# Fitting an antibody to an acidic surface on an acyl carrier protein

How do you hold on to a surface crowded with carboxylates? They are costly to strip of water unless they receive a charge or a hydrogen bond in return, yet at this site they lay among greasy side chains that offered packing. The surface belonged to an acyl carrier protein from Actinomycetes, and the binder was an antibody Fv.

The target sequence: MTASLVDKDELRKVIATTLDIDVDEVTDDAHFVQDLEVDSLMALEIAVTLEKRFQVKIDDTEMAGITSLTSTYELLCGLLAERAGR

The starting binder: VH: EVQLVESGGGLVQPKGSLKLSCAASGFTGSTRSSNWVRQAPGKGLEWVARIYYYKGRLVTYYADSVKDRFTISRDDSQSMLYLQMNNLKTEDTAMYYCVRKNYAYWGQGTSVTVSS VL: DIQMTQSPASLSASVGETVTITCRASGNILNFLAWFQQKQGKSPQLLVYNANSLQDGVPSRFSGSGSGTQYSLKINSLQPEDFGSYYCQHHFSDPWTFGGGTKLEIK

This is the structural model for those sequences.
């Protein structure tokens, strides 16, 4: 049984597919806006995809935290932990 | 080292046309989004037009002040960005900047003066 | 279209002072905001992206903050090279509008 509800490498692939870029461009700390040229439409697509995939809600404050693979991974882990503790 | 060099500015009469060019070098990887931004003498910055790839499509947007008169285009094989400016007006007088990688890299500008 | 209201339009300060410049967006821009510095006769240069991330090579005395519709650029301990014009720009939706600018002058 895995200790994590989120597979970081699967998340990397989801983000790369959503942005239509090579998976190896989505390094752990690459900044989505500065390094990958993400705009608000692409950021919204990422958020909607993650909401559907993980059955969570991502509000405006949390959406601003979708800035790298690492920050996105940490956001999802936090949201899923909150859901589990209810 | 990233460099952006604009050219094609000059003096033109109202209702005339100019085509601005921007040569890019030194970028690693692809650049998705490119812009033109202008600054009238003594005034602030004004975004003019954007061209970018989204889901395999080339998409363009224009400021209302230039819509239907200006056309942004790109030639990735030559690393060039263009702005075709038609039916020019005196209020189009400005320094025109090429801006690439969304907003991160700016050229030195090329001056356009529209005057009788 | 989202409009950016930048204030103040001009500001006089002495070397060593701390100043704050603000931008208000007419709608939520979700931290899709950049700050630029423009010195007399030069092209603008990026200072801050994504509201609070400092561009490489920019001194740490610059910082960006804010969320939603309200954003600020703070310059601690002003240096002589910091005088010039400052602009915010949102890149949340087309058109990518700029604030009206702030001219920072030495007192």
């Amino acid at each position: 049984m895995t200790a994590s509800l989120v597979d970081k490498d699967e998340l990397r692939k989801v983000i790369a597919t959503t942005l239509d870029i090579d998976v190896d461009e989505v390094t752990d700390d690459a900044h989505f806006v500065q390094d990958l040229e993400v705009d608000s439409l692409m950021a919204l697509e990422i958020a909607v995809t993650l909401e559907k995939r993980f059955q969570v809600k991502i509000d405006d404050t949390e959406m601003a935290g979708i800035t790298s693979l690492t920050s996105t991974y940490e956001l999802l882990c936090g949201l899923l932990a909150e859901r589990a503790g209810r | 080292e990233v460099q952006l060099v604009e050219s094609g500015g000059g003096l033109v009469q109202p209702k005339g046309s100019l085509k601005l060019s921007c040569a890019a070098s030194g970028f690693t990887g692809s650049t998705r989004s490119s812009n033109w931004v202008r600054q009238a003498p003594g005034k602030g910055l004004e975004w003019v037009a954007r061209i970018y790839y989204y889901k395999g499509r080339l998409v363009t947007y224009y400021a209302d002040s230039v819509k239907d008169r200006f056309t942004i285009s790109r030639d990735d094989s030559q690393s060039m960005l263009y702005l075709q400016m038609n039916n020019l007006k005196t209020e189009d007088t400005a320094m025109y900047y090429c801006v690439r990688k969304n907003y991160a890299y700016w050229g030195q500008g090329t001056s356009v003066t529209v005057s009788s | 279209d989202i409009q950016m209201t930048q204030s103040p339009a001009s500001l006089s300060a002495s070397v060593g002072e701390t100043v704050t410049i603000t931008c208000r967006a007419s709608g939520n821009i979700l931290n899709f905001l950049a700050w630029f510095q423009q010195k007399q006769g030069k092209s603008p240069q990026l200072l801050v992206y994504n509201a609070n991330s400092l561009q490489d090579g920019v001194p740490s005395r610059f910082s960006g903050s804010g969320s939603g519709t309200q954003y600020s650029l703070k310059i601690n301990s002003l240096q002589p090279e910091d005088f010039g014009s400052y602009y915010c720009q949102h890149h949340f939706s087309d058109p990518w509008t700029f604030g009206g600018g702030t001219k920072l002058e030495i007192k």

Structures and outcomes alike were computed rather than measured, each effect reflecting how a predicted interface was rated. Numbering runs sequentially along each chain. H: and L: mark the binder's heavy and light chains, and residues without a prefix are the target's.

At the start, the heavy chain reached Glu37, Met42 and Glu45, while the light chain covered His31, Gln34, Ser40 and Asp60. Each design was built on, and compared with, the best so far, which I'll call the reference.

## H:Y54F and L:F32L

Taken together, H:Y54F and L:F32L appeared to disfavor predicted binding. In CDR-H2, H:Tyr54 had packed against Leu41 and Met42 and hydrogen-bonded to Glu45. In CDR-L1, L:Phe32 had rested on Asp39, Ser40 and Ala43. The pair removed a hydroxyl and a ring, and no reliable pose emerged to apportion blame.

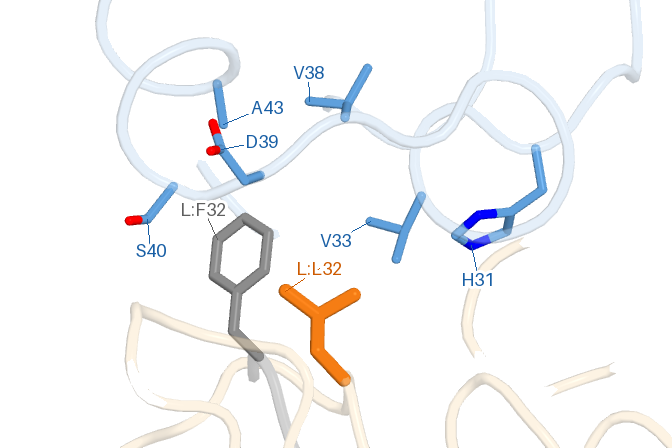
L:F32L near Asp39, Ser40 and Ala43, with the old side chain gray, the new one orange and target residues blue. Only one of the repeated predictions is pictured each time, with dashes for its possible hydrogen bonds; some don't hold up in repeat predictions, and the text doesn't count them.

## L:L30F and L:S53N

Introduced into this binder, L:L30F and L:S53N were a neutral change for predicted binding. L:Phe30 lay against Asp60 as the leucine had, and L:Asn53 in CDR-L2 only grazed His31, like the serine. Neither found a new partner, and the reference stood.

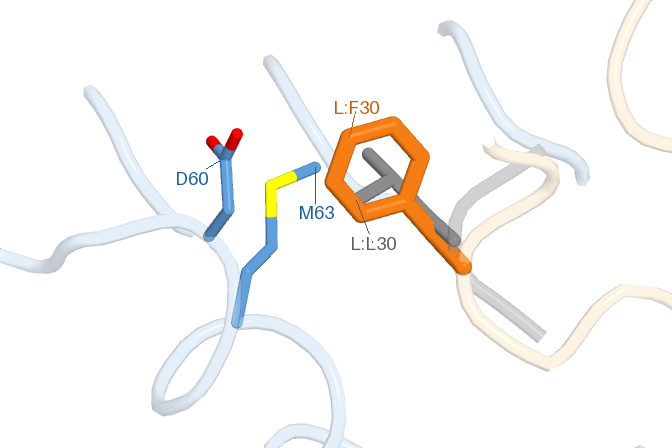
L:L30F beside Asp60 and Met63.

## H:R50P and L:Y49V

With H:R50P and L:Y49V in place, modelled binding was weaker than for the reference. H:Arg50 in CDR-H2 had brushed Asp39, while the framework residue L:Tyr49 had packed against His31 and Gln34. No dependable pose remained. Proline removes a charge and constrains the backbone, and valine lacks the ring's reach, so either could have been responsible.

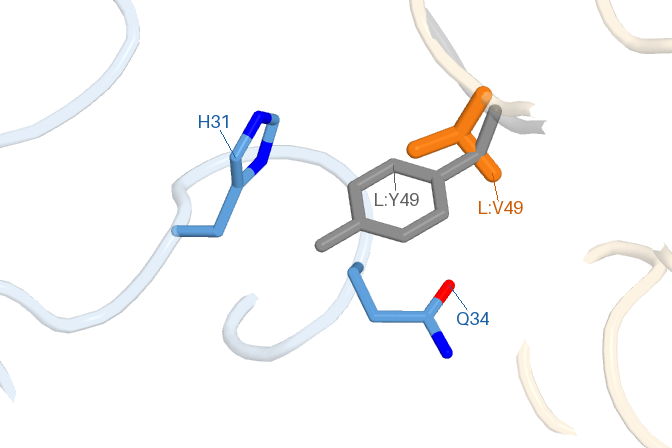
L:Y49V near His31 and Gln34, with the variant laid onto the earlier design's pose.

## L:L30D and L:Y49G

As a pair, L:L30D and L:Y49G appeared to work against predicted binding, and the pose was again uncertain. Aspartate put a negative charge where leucine had touched Asp60, and glycine deleted the ring lying on His31 and Gln34. Repulsion and lost packing were both plausible causes.

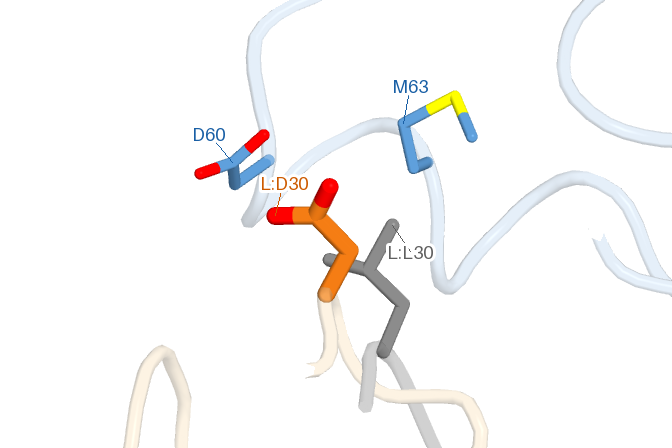
L:L30D beside Asp60 and Met63.

## L:F32L

Introduced alone, L:F32L was a large setback for predicted binding, leaving no trustworthy pose. Leucine is still hydrophobic, so I inferred that the patch at Asp39, Ser40 and Ala43 needed the broad, flat face of a ring. This replacement could have accounted for the first design's loss, leaving the cost of H:Y54F unknown.

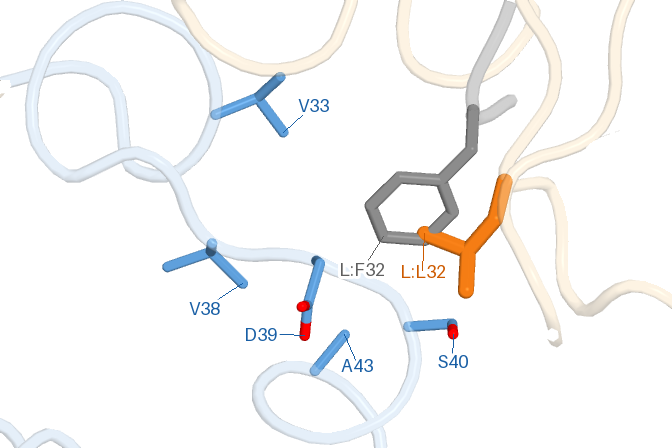
L:F32L among Val33, Val38, Asp39, Ser40 and Ala43.

## H:S33T and H:Y52I

With H:S33T and H:Y52I in place, predicted binding was stronger, and this design became the reference. H:Thr33 in CDR-H1 kept the serine's backbone hydrogen bond to Glu37. In CDR-H2, H:Tyr52 had only skimmed Asp39, whereas H:Ile52 packed against Met42. Pairing an aliphatic side chain with methionine makes chemical sense, but neither replacement was tested alone.

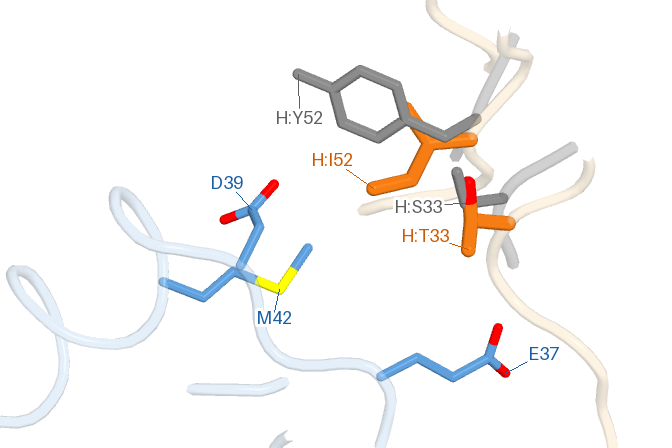
H:S33T and H:Y52I near Glu37, Asp39 and Met42.

## H:G56N and H:Y103V

Taken together, H:G56N and H:Y103V appeared neutral for predicted binding and were not kept. H:Asn56 stayed at the fringe of Asp20, as the glycine had. In CDR-H3, H:Val103 gave up the tyrosine's faint contact with Val33 and Gln34, while H:Lys101 gained packing on Asp35. Both replaced positions seemed peripheral.

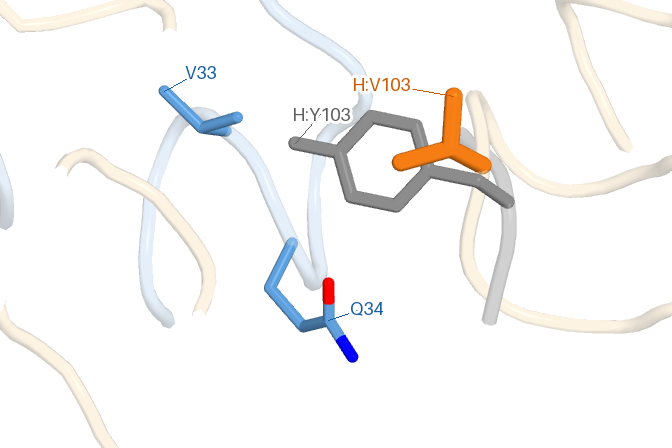
H:Y103V beside Val33 and Gln34.

## L:Y49R

Introduced into this binder, L:Y49R was a setback for predicted binding. Yet arginine kept the tyrosine's packing on His31 and Gln34 and hydrogen-bonded to both. H:Lys101 also gained a salt bridge to Glu37, and H:Asn102 a hydrogen bond to the Val38 backbone. These contacts did not explain the loss, though a rigid, uncharged ring may simply have suited the spot better.

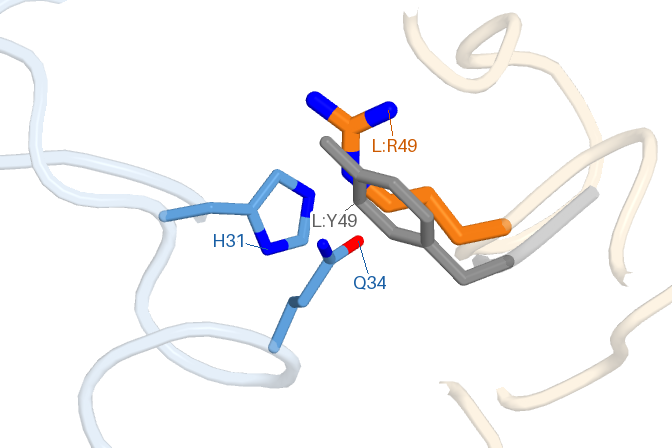
L:Y49R against His31 and Gln34.

## L:F32W

With L:F32W in place, modelled binding was about the same, so the reference stayed. The phenylalanine had been touching Val33, Asp39 and Ser40, and tryptophan added Val38 and Ala43. Meanwhile, L:Phe92 lost its packing on Ser40, perhaps offsetting that gain. A larger ring was tolerated where leucine had not been.

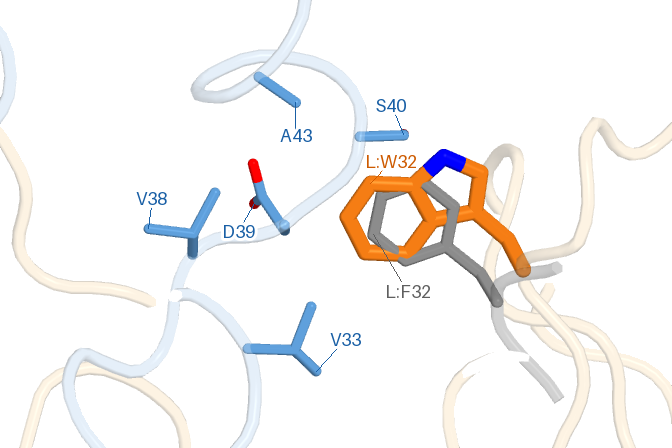
L:F32W among Val33, Val38, Asp39, Ser40 and Ala43.

## L:L30F and L:N50L

In combination, L:L30F and L:N50L appeared to disfavor predicted binding. L:Phe30 kept the contact with Asp60 but lost the one leucine now made with Met63. In CDR-L2, L:Leu50 retained the asparagine's packing on His31 and added Val33. Since L:L30F had been part of a neutral pair, I suspected the loss of the polar amide, though nothing isolated it.

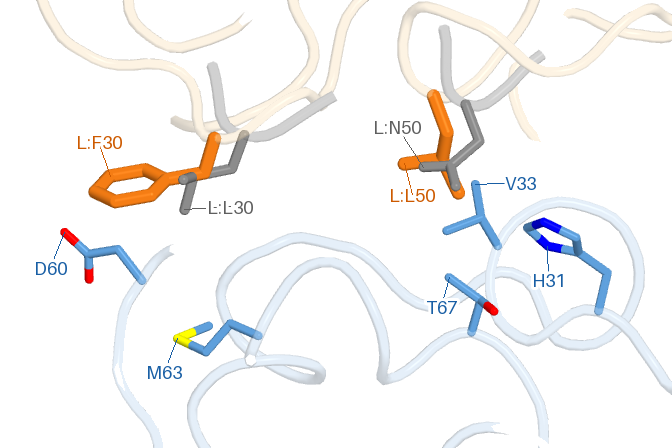
L:N50L and L:L30F near His31, Val33, Asp60, Met63 and Thr67.

## H:R32Y and L:F32V

Introduced together, H:R32Y and L:F32V were a severe setback for predicted binding, with no credible pose. H:Arg32 in CDR-H1 had hydrogen-bonded to the Leu36 backbone, used its own backbone to engage Glu37, and packed on Glu37 and Met42. Tyrosine removed that positive charge, while valine removed the ring over Val33, Asp39 and Ser40. Given the leucine result, L:F32V alone might have sufficed.

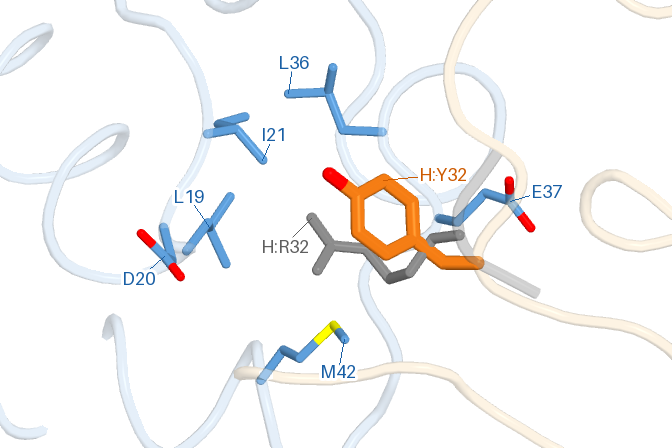
H:R32Y near Leu19, Leu36, Glu37 and Met42.

## H:Y54V and L:L30H

With H:Y54V and L:L30H in place, predicted binding was far weaker, and the pose could not be trusted. In the reference, H:Tyr54 packed on Leu19 and Met42 and hydrogen-bonded to Glu45 and the Thr18 backbone. Valine has neither the reach nor the hydroxyl for that role. It was the likelier culprit, but histidine also displaced a leucine lying on Asp60 and Met63.

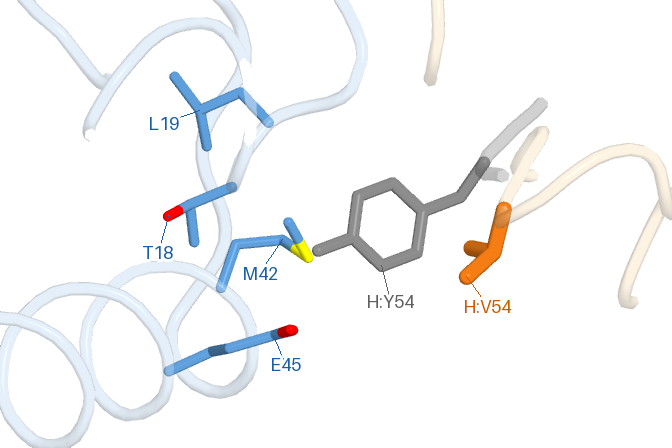
H:Y54V near Thr18, Leu19, Met42 and Glu45.

## L:W96Y

Taken on its own, L:W96Y appeared to favor predicted binding, giving a new reference. The tryptophan in CDR-L3 had made no steady target contact, and the tyrosine just reached Asp39. Elsewhere, H:Lys101 gained a backbone hydrogen bond to Gln34. With so little direct contact, the benefit may have come from letting neighboring loops settle.

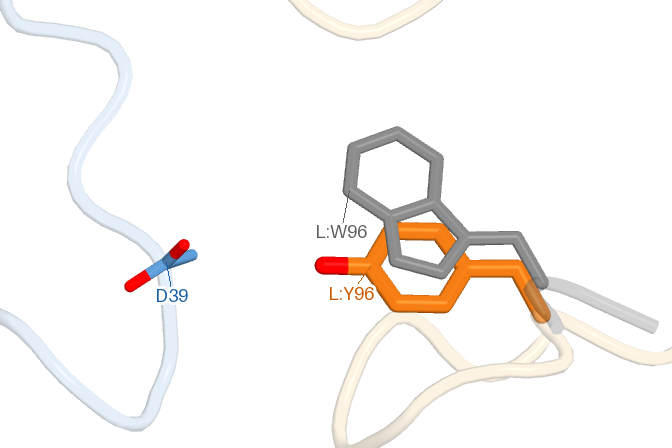
L:W96Y beside Asp39.

## L:H91Q and L:S93G

Introduced into this binder, L:H91Q and L:S93G were an improvement for predicted binding, and both were carried forward. Neither original CDR-L3 residue had touched the target consistently. Now L:Gln91 brushed Ser40, and the backbone hydrogen bond to Ser40 passed from L:Phe92 to L:Gly93. H:Asn102 gained packing on Gln34, and L:Gln55 regained its starting hydrogen bond there. Glycine's flexibility may have helped the loop adjust, but the credit belonged to the pair.

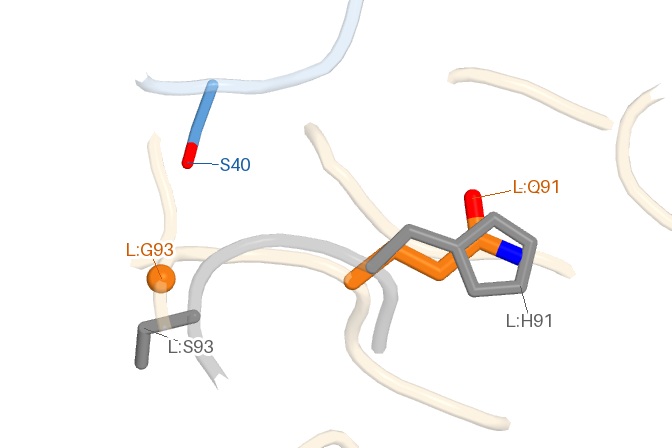
L:S93G and L:H91Q beside Ser40.

## L:F32W and L:Q55A

With L:F32W and L:Q55A in place, modelled binding was weaker than for the reference. Tryptophan extended the phenylalanine's coverage of Asp39, Ser40 and Ala43 to Val33 and Val38, while alanine erased the CDR-L2 hydrogen bond to Gln34. Because L:F32W had been neutral in an earlier background, the missing amide was the more probable cause.

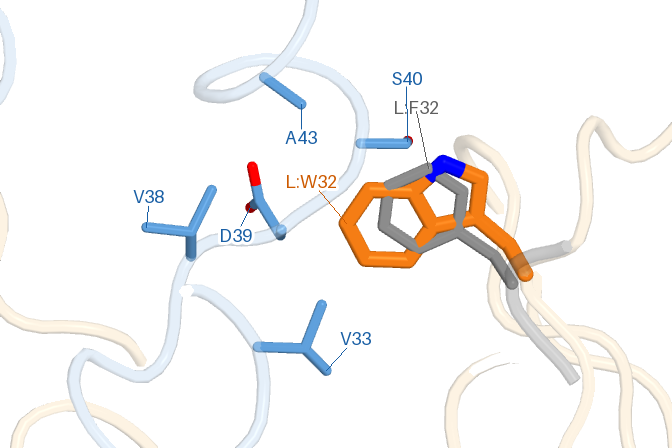
L:F32W among Val33, Val38, Asp39, Ser40 and Ala43.

## What the target asked of a binder

The best design overall carried H:S33T, H:Y52I, L:H91Q, L:S93G and L:W96Y. Its predicted binding was far better than the start's, with a confidently modelled interface.

Its sequence: VH: EVQLVESGGGLVQPKGSLKLSCAASGFTGSTRTSNWVRQAPGKGLEWVARIIYYKGRLVTYYADSVKDRFTISRDDSQSMLYLQMNNLKTEDTAMYYCVRKNYAYWGQGTSVTVSS VL: DIQMTQSPASLSASVGETVTITCRASGNILNFLAWFQQKQGKSPQLLVYNANSLQDGVPSRFSGSGSGTQYSLKINSLQPEDFGSYYCQHQFGDPYTFGGGTKLEIK

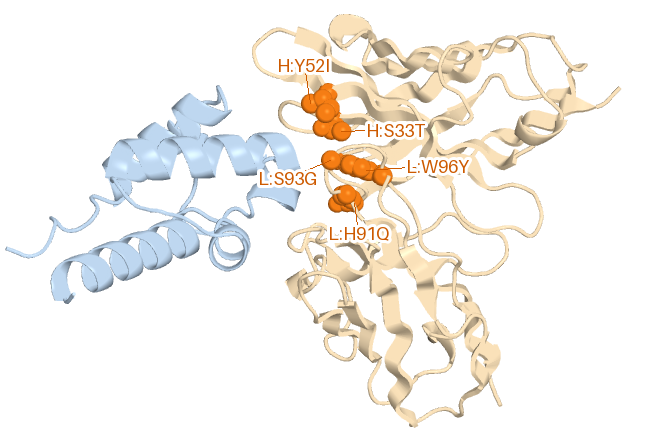
The final complex, with the target pale blue, the binder pale orange and side chains that differ from the start as orange spheres.

So, how was this surface held? The predictions favored an aromatic ring at L:32 over Asp39, Ser40 and Ala43, and tyrosine over arginine at L:49 against His31 and Gln34. Less directly, they supported H:Tyr54, with its ring on Leu19 and Met42 and its hydroxyl available to Glu45.

Around those rings, the final model met carboxylates with positive side chains: H:Arg50 formed a salt bridge with Asp39, H:Lys55 formed one with Glu45, and H:Arg32 lay against Glu37. Gln34 took hydrogen bonds from the amide-bearing L:Gln55 and H:Asn102 and from the H:Lys101 backbone. The favored CDR-L3 had tyrosine at L:96, glutamine at L:91 and a glycine at L:93 whose backbone engaged Ser40.

The predictions argued against trading the interface rings for small aliphatic side chains and, more tentatively, against an acid beside Asp60 or removing the amides at L:50 and L:55. Extra bulk or extra hydrogen bonds did not, by themselves, promise stronger predicted binding.